Nanobody substitutions on the armadillo repeat protein ARMC8: questions and answers

The surface covered here is a run of helices joined by short loops, part of Armadillo repeat-containing protein 8 from Alexandrium monilatum. It offers two kinds of ground: a greasy, aromatic patch and a strongly acidic stretch. The binder is a nanobody, which meets it mainly through its three variable loops. Every structure and every binding outcome below is computed; none has been measured at the bench.

Target sequence: MRSCEAGPRRSVAQAGGIAAVLGGMRAVPEDPVVQEAGCLALRNLSCSKENRKAADELNSDYEILQCMWMHAGSAALQETALDALLVLSLPPEQMAETSALELALHAAELHRVEGLHAKVCRLIMHLGKGGKPARAQLADLAAEDFLRRAERAFPESSQVRDAAESARRVLA

Starting nanobody: EVQLVESGGGLVQAGGSLGLSCSASGLTVGNNAMGWYRQAPGKQREFVARIAQFDVTRYADTVKGRFTISRDNAKNTVYLQMNSLKPEDTAVYYCSSRQGGSNTYWGQGTLVTVSS

The predicted pose of the binder on its target:
Amino acid sequence: MRSCEAGPRRSVAQAGGIAAVLGGMRAVPEDPVVQEAGCLALRNLSCSKENRKAADELNSDYEILQCMWMHAGSAALQETALDALLVLSLPPEQMAETSALELALHAAELHRVEGLHAKVCRLIMHLGKGGKPARAQLADLAAEDFLRRAERAFPESSQVRDAAESARRVLA
Amino acid sequence: EVQLVESGGGLVQAGGSLGLSCSASGLTVGNNAMGWYRQAPGKQREFVARIAQFDVTRYADTVKGRFTISRDNAKNTVYLQMNSLKPEDTAVYYCSSRQGGSNTYWGQGTLVTVSS
């Protein structure tokens, strides 16, 4: 469902669109509706390469992670925020330097949601494409155990199964 | 302009302790993942410790249990407490952070020498 679409996003793109979304999120960090909408906007704008560069330059990852941390109780926000992190497509070593994996694993512990678990598997896969530092983080946090737990939690989910299998394939 | 300034390096005997500091300007230590790396002569720079957002910490296996990373947001400073030092800990220690894209900021480094 969360496919990227080209076009108008580029015309809003440069630092202006990303900066405006971040400004709105920073003004009301306590409002989970604004935060979820902000994460969705960041996700959609980051479909273009120009906007991904602007998002990276403006530290959008920090704002997304702050949303996850402040609103741990909102499963919908956690899933949307994690989707935004995945679309940002930070290099695996850069992603490994953030708290993203820790927060994502925590979200999956709090919320038994199929889509959220699948996205955590995708984050694990992304980190698995990295070098030793990113892979060491996966080992430290027992990420392969999470893949098995996600499959057991959603035994009939092709979405979770496919994401976990893809992550295991990268890790092998 | 981001600047990271390390201090606290020096000579210490094996088994001793040393505390490093990294003062930051141009970025907020509490909002960014902050790290320590080290480089021995002729070797690649290697990860030592990181404190990420919300005080999530990570350590290289070679220093776990001996080194502690922390920060003081009011002073905008990151610390590395190094205990039970070994000669193989001898290196130039660098503070690092990312801000504004994929650019990594490095301090000038501070030399730690552990004599046997």

Residues are numbered sequentially along each chain. On the target, Y62, L65, W69 and L103 form the greasy patch, while E97, E102 and D140 supply negative charge. In the starting model, binder F54, in the second loop, lies over L65, Q66, W69 and L103. Binder R50 and R98 both pair with target E97, and binder Q53 touches Y62 and hydrogen-bonds to the backbone of S99. Each round below changes one or two residues of the incumbent, the best design so far.

1. Please excuse the basic question, but what does F54M, made together with Q99K, do to predicted affinity for the target? It raises it, by a large margin, and the pair becomes the incumbent. F54 sits in the second loop, over L65, Q66, W69 and L103; M54 touches Y62, Q66 and W69 instead. Q99, in the third loop, only grazes N59, and K99 makes no steady contact. Nearby, binder N32 gains a hydrogen bond to N59 and Q53 one to target D61. A flexible, unbranched side chain may suit this patch better than a rigid ring, but the two substitutions are not separated here.

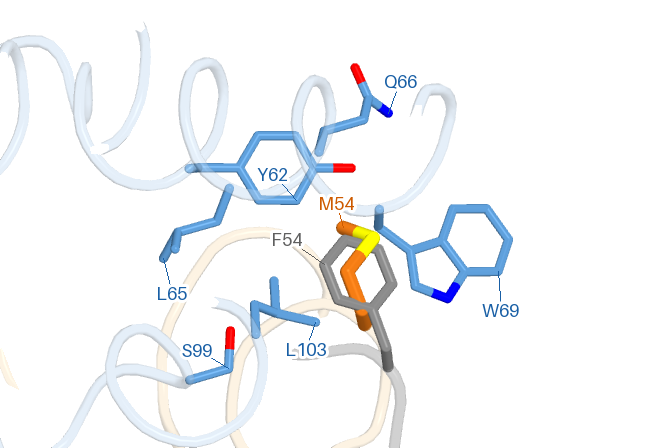
F54M beside target residues Y62, L65, Q66, W69, S99 and L103, with the old side chain in gray, the new one in orange and the target's residues in blue. Throughout, dashed lines are the polar contacts of just the one model drawn; a bond that most other predictions lack is treated as absent in the text.

2. Does N31F reduce predicted binding to the target? No, it increases it, clearly, and F31 joins the incumbent. Position 31 is in the first loop, where N31 rests against Y62. F31 keeps that neighbor and also touches N59. The likely reason is that an aromatic ring is a better partner for tyrosine than a small polar amide. Elsewhere, binder R98 now reaches E93, and the backbone of G101 hydrogen-bonds to Q94.

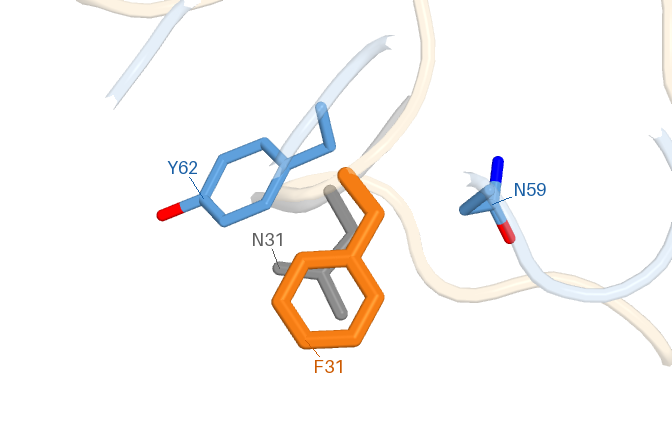
N31F beside target residues N59 and Y62.

3. In which direction does F31D, paired with A33F, push predicted binding? Downward, and far; the incumbent stays. F31 gives up its place against N59 and Y62, and D31 offers only a backbone hydrogen bond to Y62. A33, a small residue beside E97, becomes a ring touching Y62 and T98. The pose shifts, and binder A52 loses T98 and S99. Trading a greasy ring for a charged side chain beside Y62 probably hurts, though A33F may share the blame.

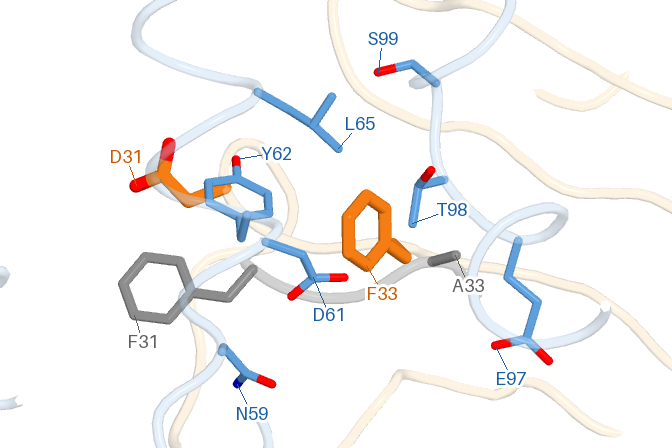
A33F and F31D beside target residues N59, D61, Y62, L65, E97, T98 and S99.

4. Suppose someone swapped in M54F and G101V. Would that be an upgrade for predicted binding? No, a large downgrade, so M54 and G101 remain. F54 leaves Y62 and Q66 and lies against W69, E102, L103 and H106. V101, in the third loop, touches target D61, L90, Q94 and M95, more than G101 did. But the whole pose shifts, and both A33 and R50 of the binder move off E97. Losing the arginine's place beside that acid is a plausible cost; which substitution prompts it cannot be told.

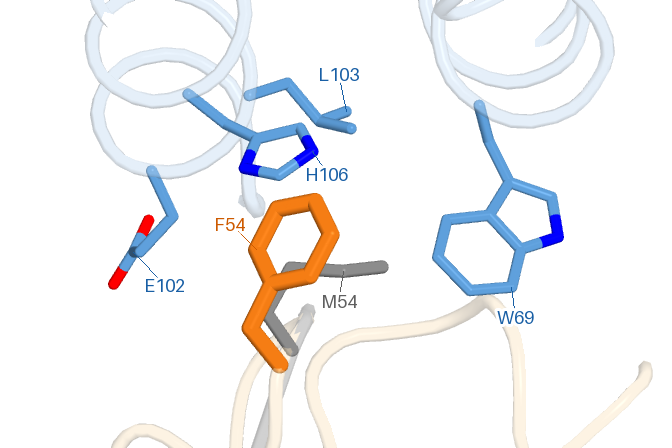
M54F beside target residues W69, E102, L103 and H106, with the old binder laid onto the new pose.

5. What does F31D, this time with Q53F, do to predicted affinity? It reduces it, plainly, and the incumbent stands. D31 finds hydrogen bonds to Q66 and W69 and touches M70, but no longer meets N59 or Y62. Q53 gives up its side-chain hydrogen bonds to target D61 and the S99 backbone; F53 covers Y62, L65, Q66, W69 and L103 instead. The nanobody also sits differently on the target. F53 gains much greasy contact, so the charged D31 is the likelier weak point, but the pair leaves this unproven.

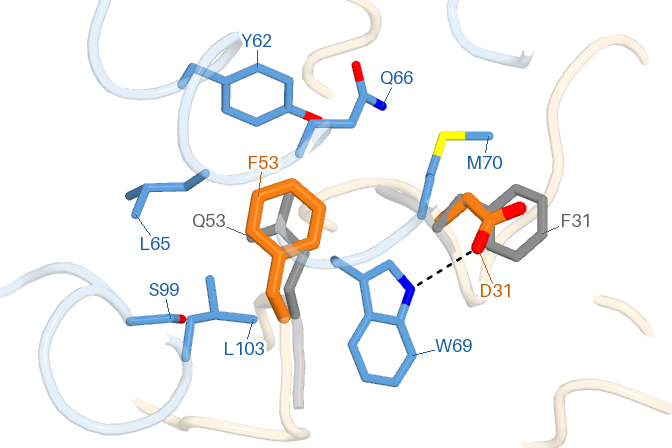
Q53F and F31D beside target residues Y62, L65, Q66, W69, M70, S99 and L103, with the old binder laid onto the new pose.

6. Does R50K reduce predicted binding? Yes, by a large margin, and R50 is kept. This is a lone substitution in the second loop, and it preserves the positive charge. In the models, R50 rests against E97, while K50 does the same and adds a salt bridge with E102 and a hydrogen bond to the backbone of A96. On paper that looks like a gain, so the contacts do not explain the fall.

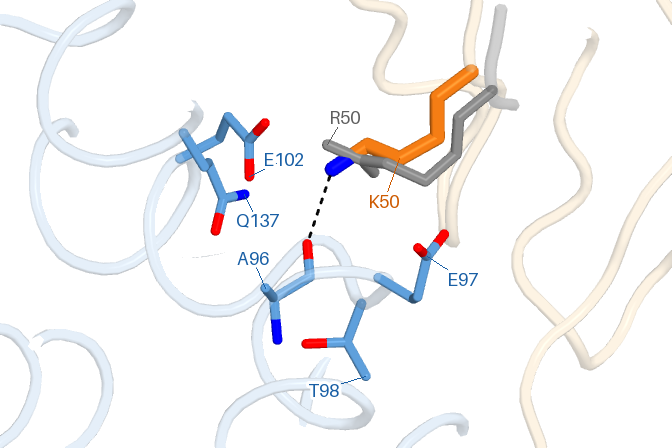
R50K beside target residues A96, E97, T98, E102 and Q137.

7. In which direction do M54F and G100N together push predicted binding? Downward, and far; the incumbent is unchanged. F54 covers Y62, L65, Q66 and W69, one residue more than M54 did. N100, in the third loop, merely brushes D56 and Q94. Meanwhile N32 loses its hydrogen bond to N59, and Q53 loses those to target D61 and, through its backbone, S99. These lost polar contacts may account for part of the drop, but neither substitution can be singled out.

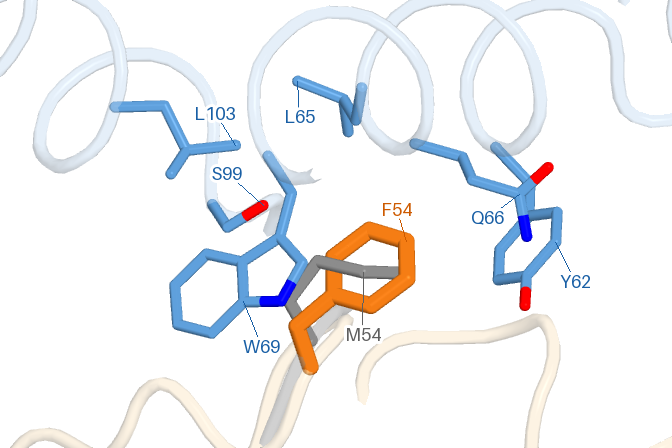
M54F beside target residues Y62, L65, Q66, W69, S99 and L103.

8. Would swapping in G30Y and M54L be an upgrade for predicted binding? No, a large downgrade, and neither is carried forward. Y30, in the first loop, lies against Y62 and hydrogen-bonds to it, where G30 hardly reached. L54 exchanges Y62 for L65 while holding Q66 and W69. Nothing in these contacts accounts for so steep a fall, and the pair leaves open which residue is responsible.

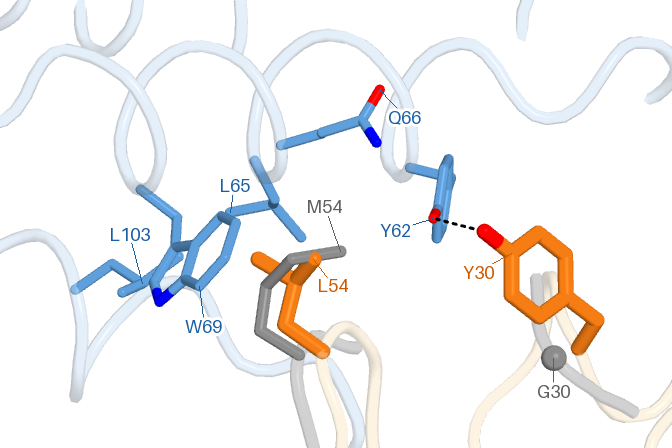
M54L and G30Y beside target residues Y62, L65, Q66, W69 and L103.

9. What does Q53F, now with G101V, do to predicted affinity? It raises it, clearly, and both substitutions enter the incumbent. F53 exchanges the polar contacts of Q53 for W69, E102, L103 and H106, and its backbone still hydrogen-bonds to S99. V101 touches L90 and Q94, with a backbone hydrogen bond to target D61. The pose shifts: L27 now meets Y62 and T28 meets W69, while A33 and R50 leave E97. Burying a ring against W69 and L103 probably helps, though V101 may contribute too.

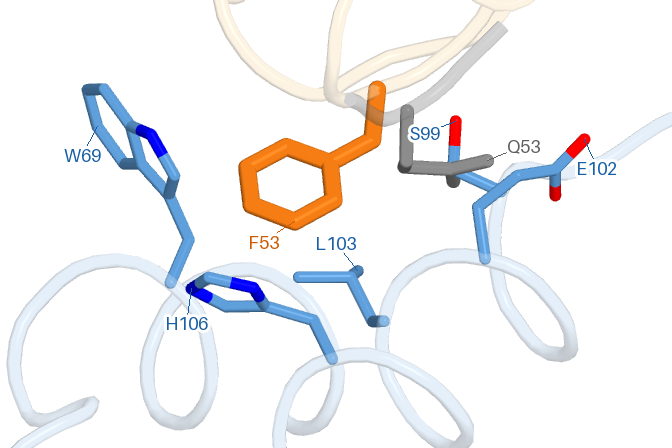
Q53F beside target residues W69, S99, E102, L103 and H106, with the old binder laid onto the new pose.

10. Does T28I reduce predicted binding? No, binding holds at about the same level, and the incumbent keeps T28. In the first loop, I28 retains the backbone hydrogen bond to Y62 and the contact with W69, and adds Q66. Against that, K99 loses its backbone hydrogen bond to N59. A small greasy gain and a small polar loss may roughly cancel.

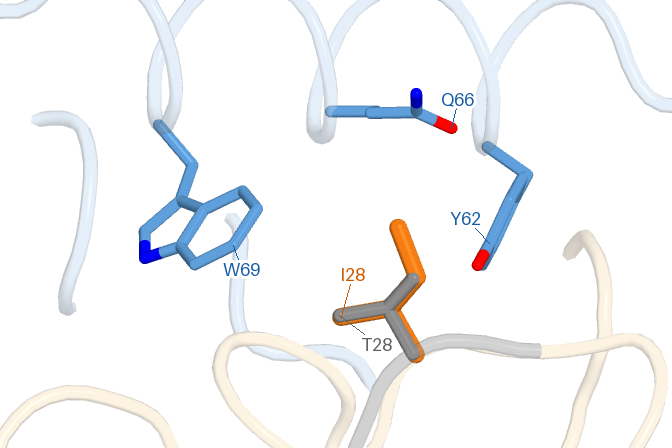
T28I beside target residues Y62, Q66 and W69.

11. In which direction does M54I push predicted binding? Downward, plainly, so M54 stays. Since the pose shifted, M54 touches only H106, and I54 touches it as well. K99 again loses its backbone hydrogen bond to N59, but the same loss accompanied no drop with T28I. The listed contacts therefore do not explain the result; a branched, stiffer side chain may simply fit less well here.

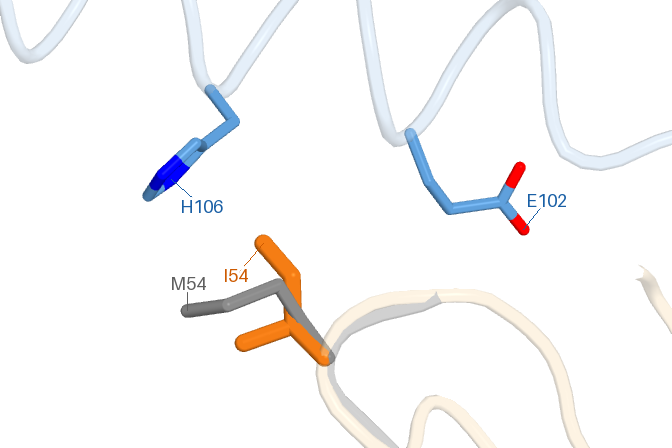
M54I beside target residues E102 and H106.

12. Suppose A33R and R98Y were swapped in. An upgrade? No, a large predicted downgrade, and the incumbent holds. R33 pairs with E102 and hydrogen-bonds to the backbone of A96 and T98, but those are the very contacts R50 was making, and R50 loses them. Y98, in the third loop, still touches E97 but cannot form the salt bridge R98 had. Losing that positive charge opposite an acid is a likely cost, though A33R is not cleared.

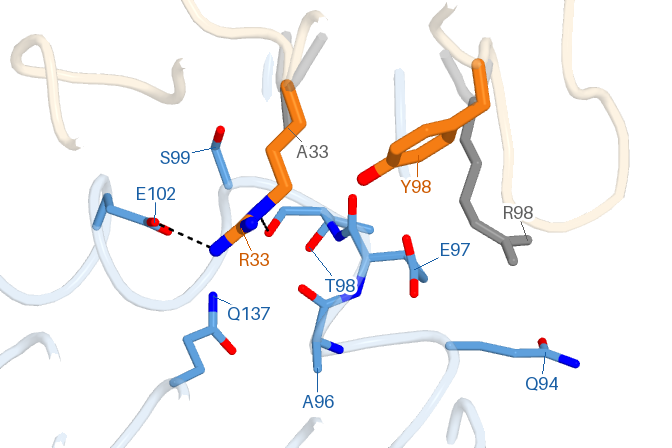
A33R and R98Y beside target residues Q94, A96, E97, T98, S99, E102 and Q137.

13. What does N32R, together with F53W, do to predicted affinity? It lowers it by a large margin, and both are dropped. In the incumbent, N32 rests against Y62 and F53 lies among W69, E102, L103 and H106. For the double variant the model settles on no reliable placement, so its new contacts cannot be read. Whether the added charge or the larger ring does the harm remains open.

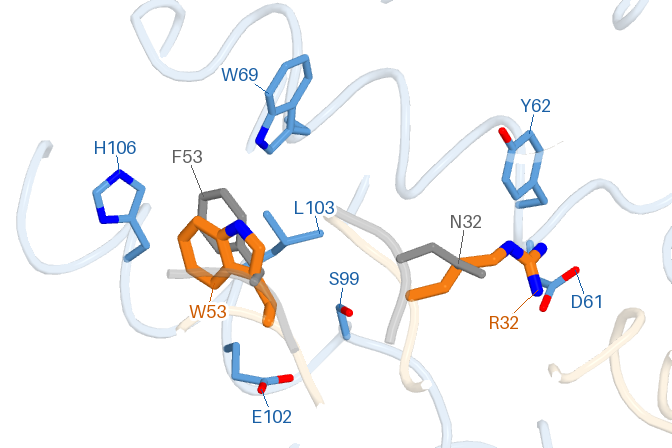
F53W and N32R beside target residues D61, Y62, W69, S99, E102, L103 and H106.

14. Does R50D, made with M54S, reduce predicted binding? Yes, heavily, and the incumbent remains. R50 holds a salt bridge with E102 and hydrogen bonds to the backbone of A96 and T98; M54 touches H106. Again no trustworthy pose emerges for the variant. An aspartate facing E97 and E102 would set like charges together, which fits the fall, but M54S could add to it.

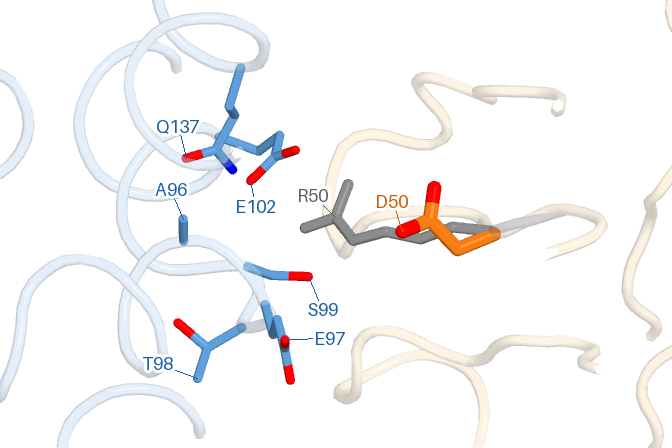
R50D beside target residues A96, E97, T98, S99, E102 and Q137, with the variant laid onto the earlier design's pose.

15. In which direction does G30K push predicted binding? Downward, and far, so G30 is retained. G30 only skims W69, while K30 rests against it. Around it, L27 and F31 lose Y62, and T28 loses W69. A charged side chain is probably a poor guest in this aromatic corner.

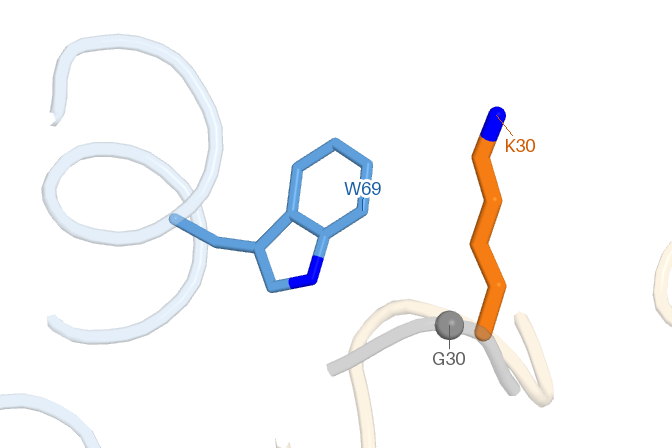
G30K beside target residue W69.

The best design overall is the incumbent from round 9. It differs from the start by N31F, Q53F, F54M, Q99K and G101V, and is predicted to bind far better.

Final nanobody: EVQLVESGGGLVQAGGSLGLSCSASGLTVGFNAMGWYRQAPGKQREFVARIAFMDVTRYADTVKGRFTISRDNAKNTVYLQMNSLKPEDTAVYYCSSRKGVSNTYWGQGTLVTVSS

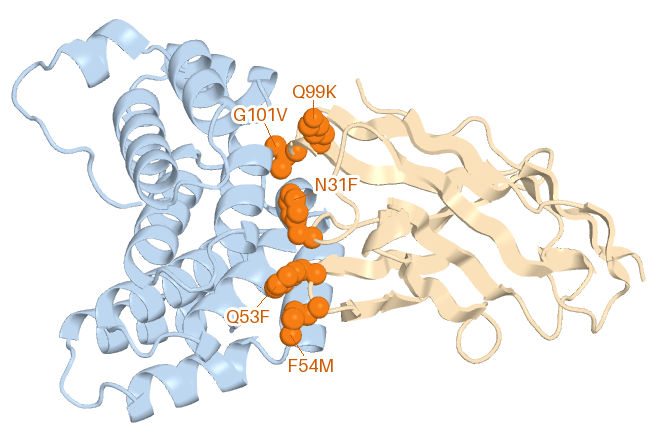
The whole final complex, with the target in pale blue, the binder in pale orange and the side chains that differ from the start as orange spheres.

What does this target want from a binder? The predictions favor aromatic rings over the greasy patch. F31 meets Y62, L65, Q66 and W69, and its replacement by D fell both times, though always with a partner change. F53 covers W69, L103 and H106; it gained alongside G101V but not alongside F31D, so its value seems to depend on its surroundings. At 54, M is favored: I alone was worse, and F, L and S fell in company.

The acidic stretch calls for arginine. R50 serves E102 and nearby backbone, and even K, alone, was much worse. R98 pairs with E97, and its only replacement, Y, fell alongside A33R.

Small residues look best at 30 and 33. K at 30 was harmful alone, while Y at 30 and both F and R at 33 were tested only in pairs. Position 28 accepts T or I. K99 and V101 belong to the best design, but neither was tested alone. The predictions advise against acid at 31 or 50 and against charge beside W69 at 30.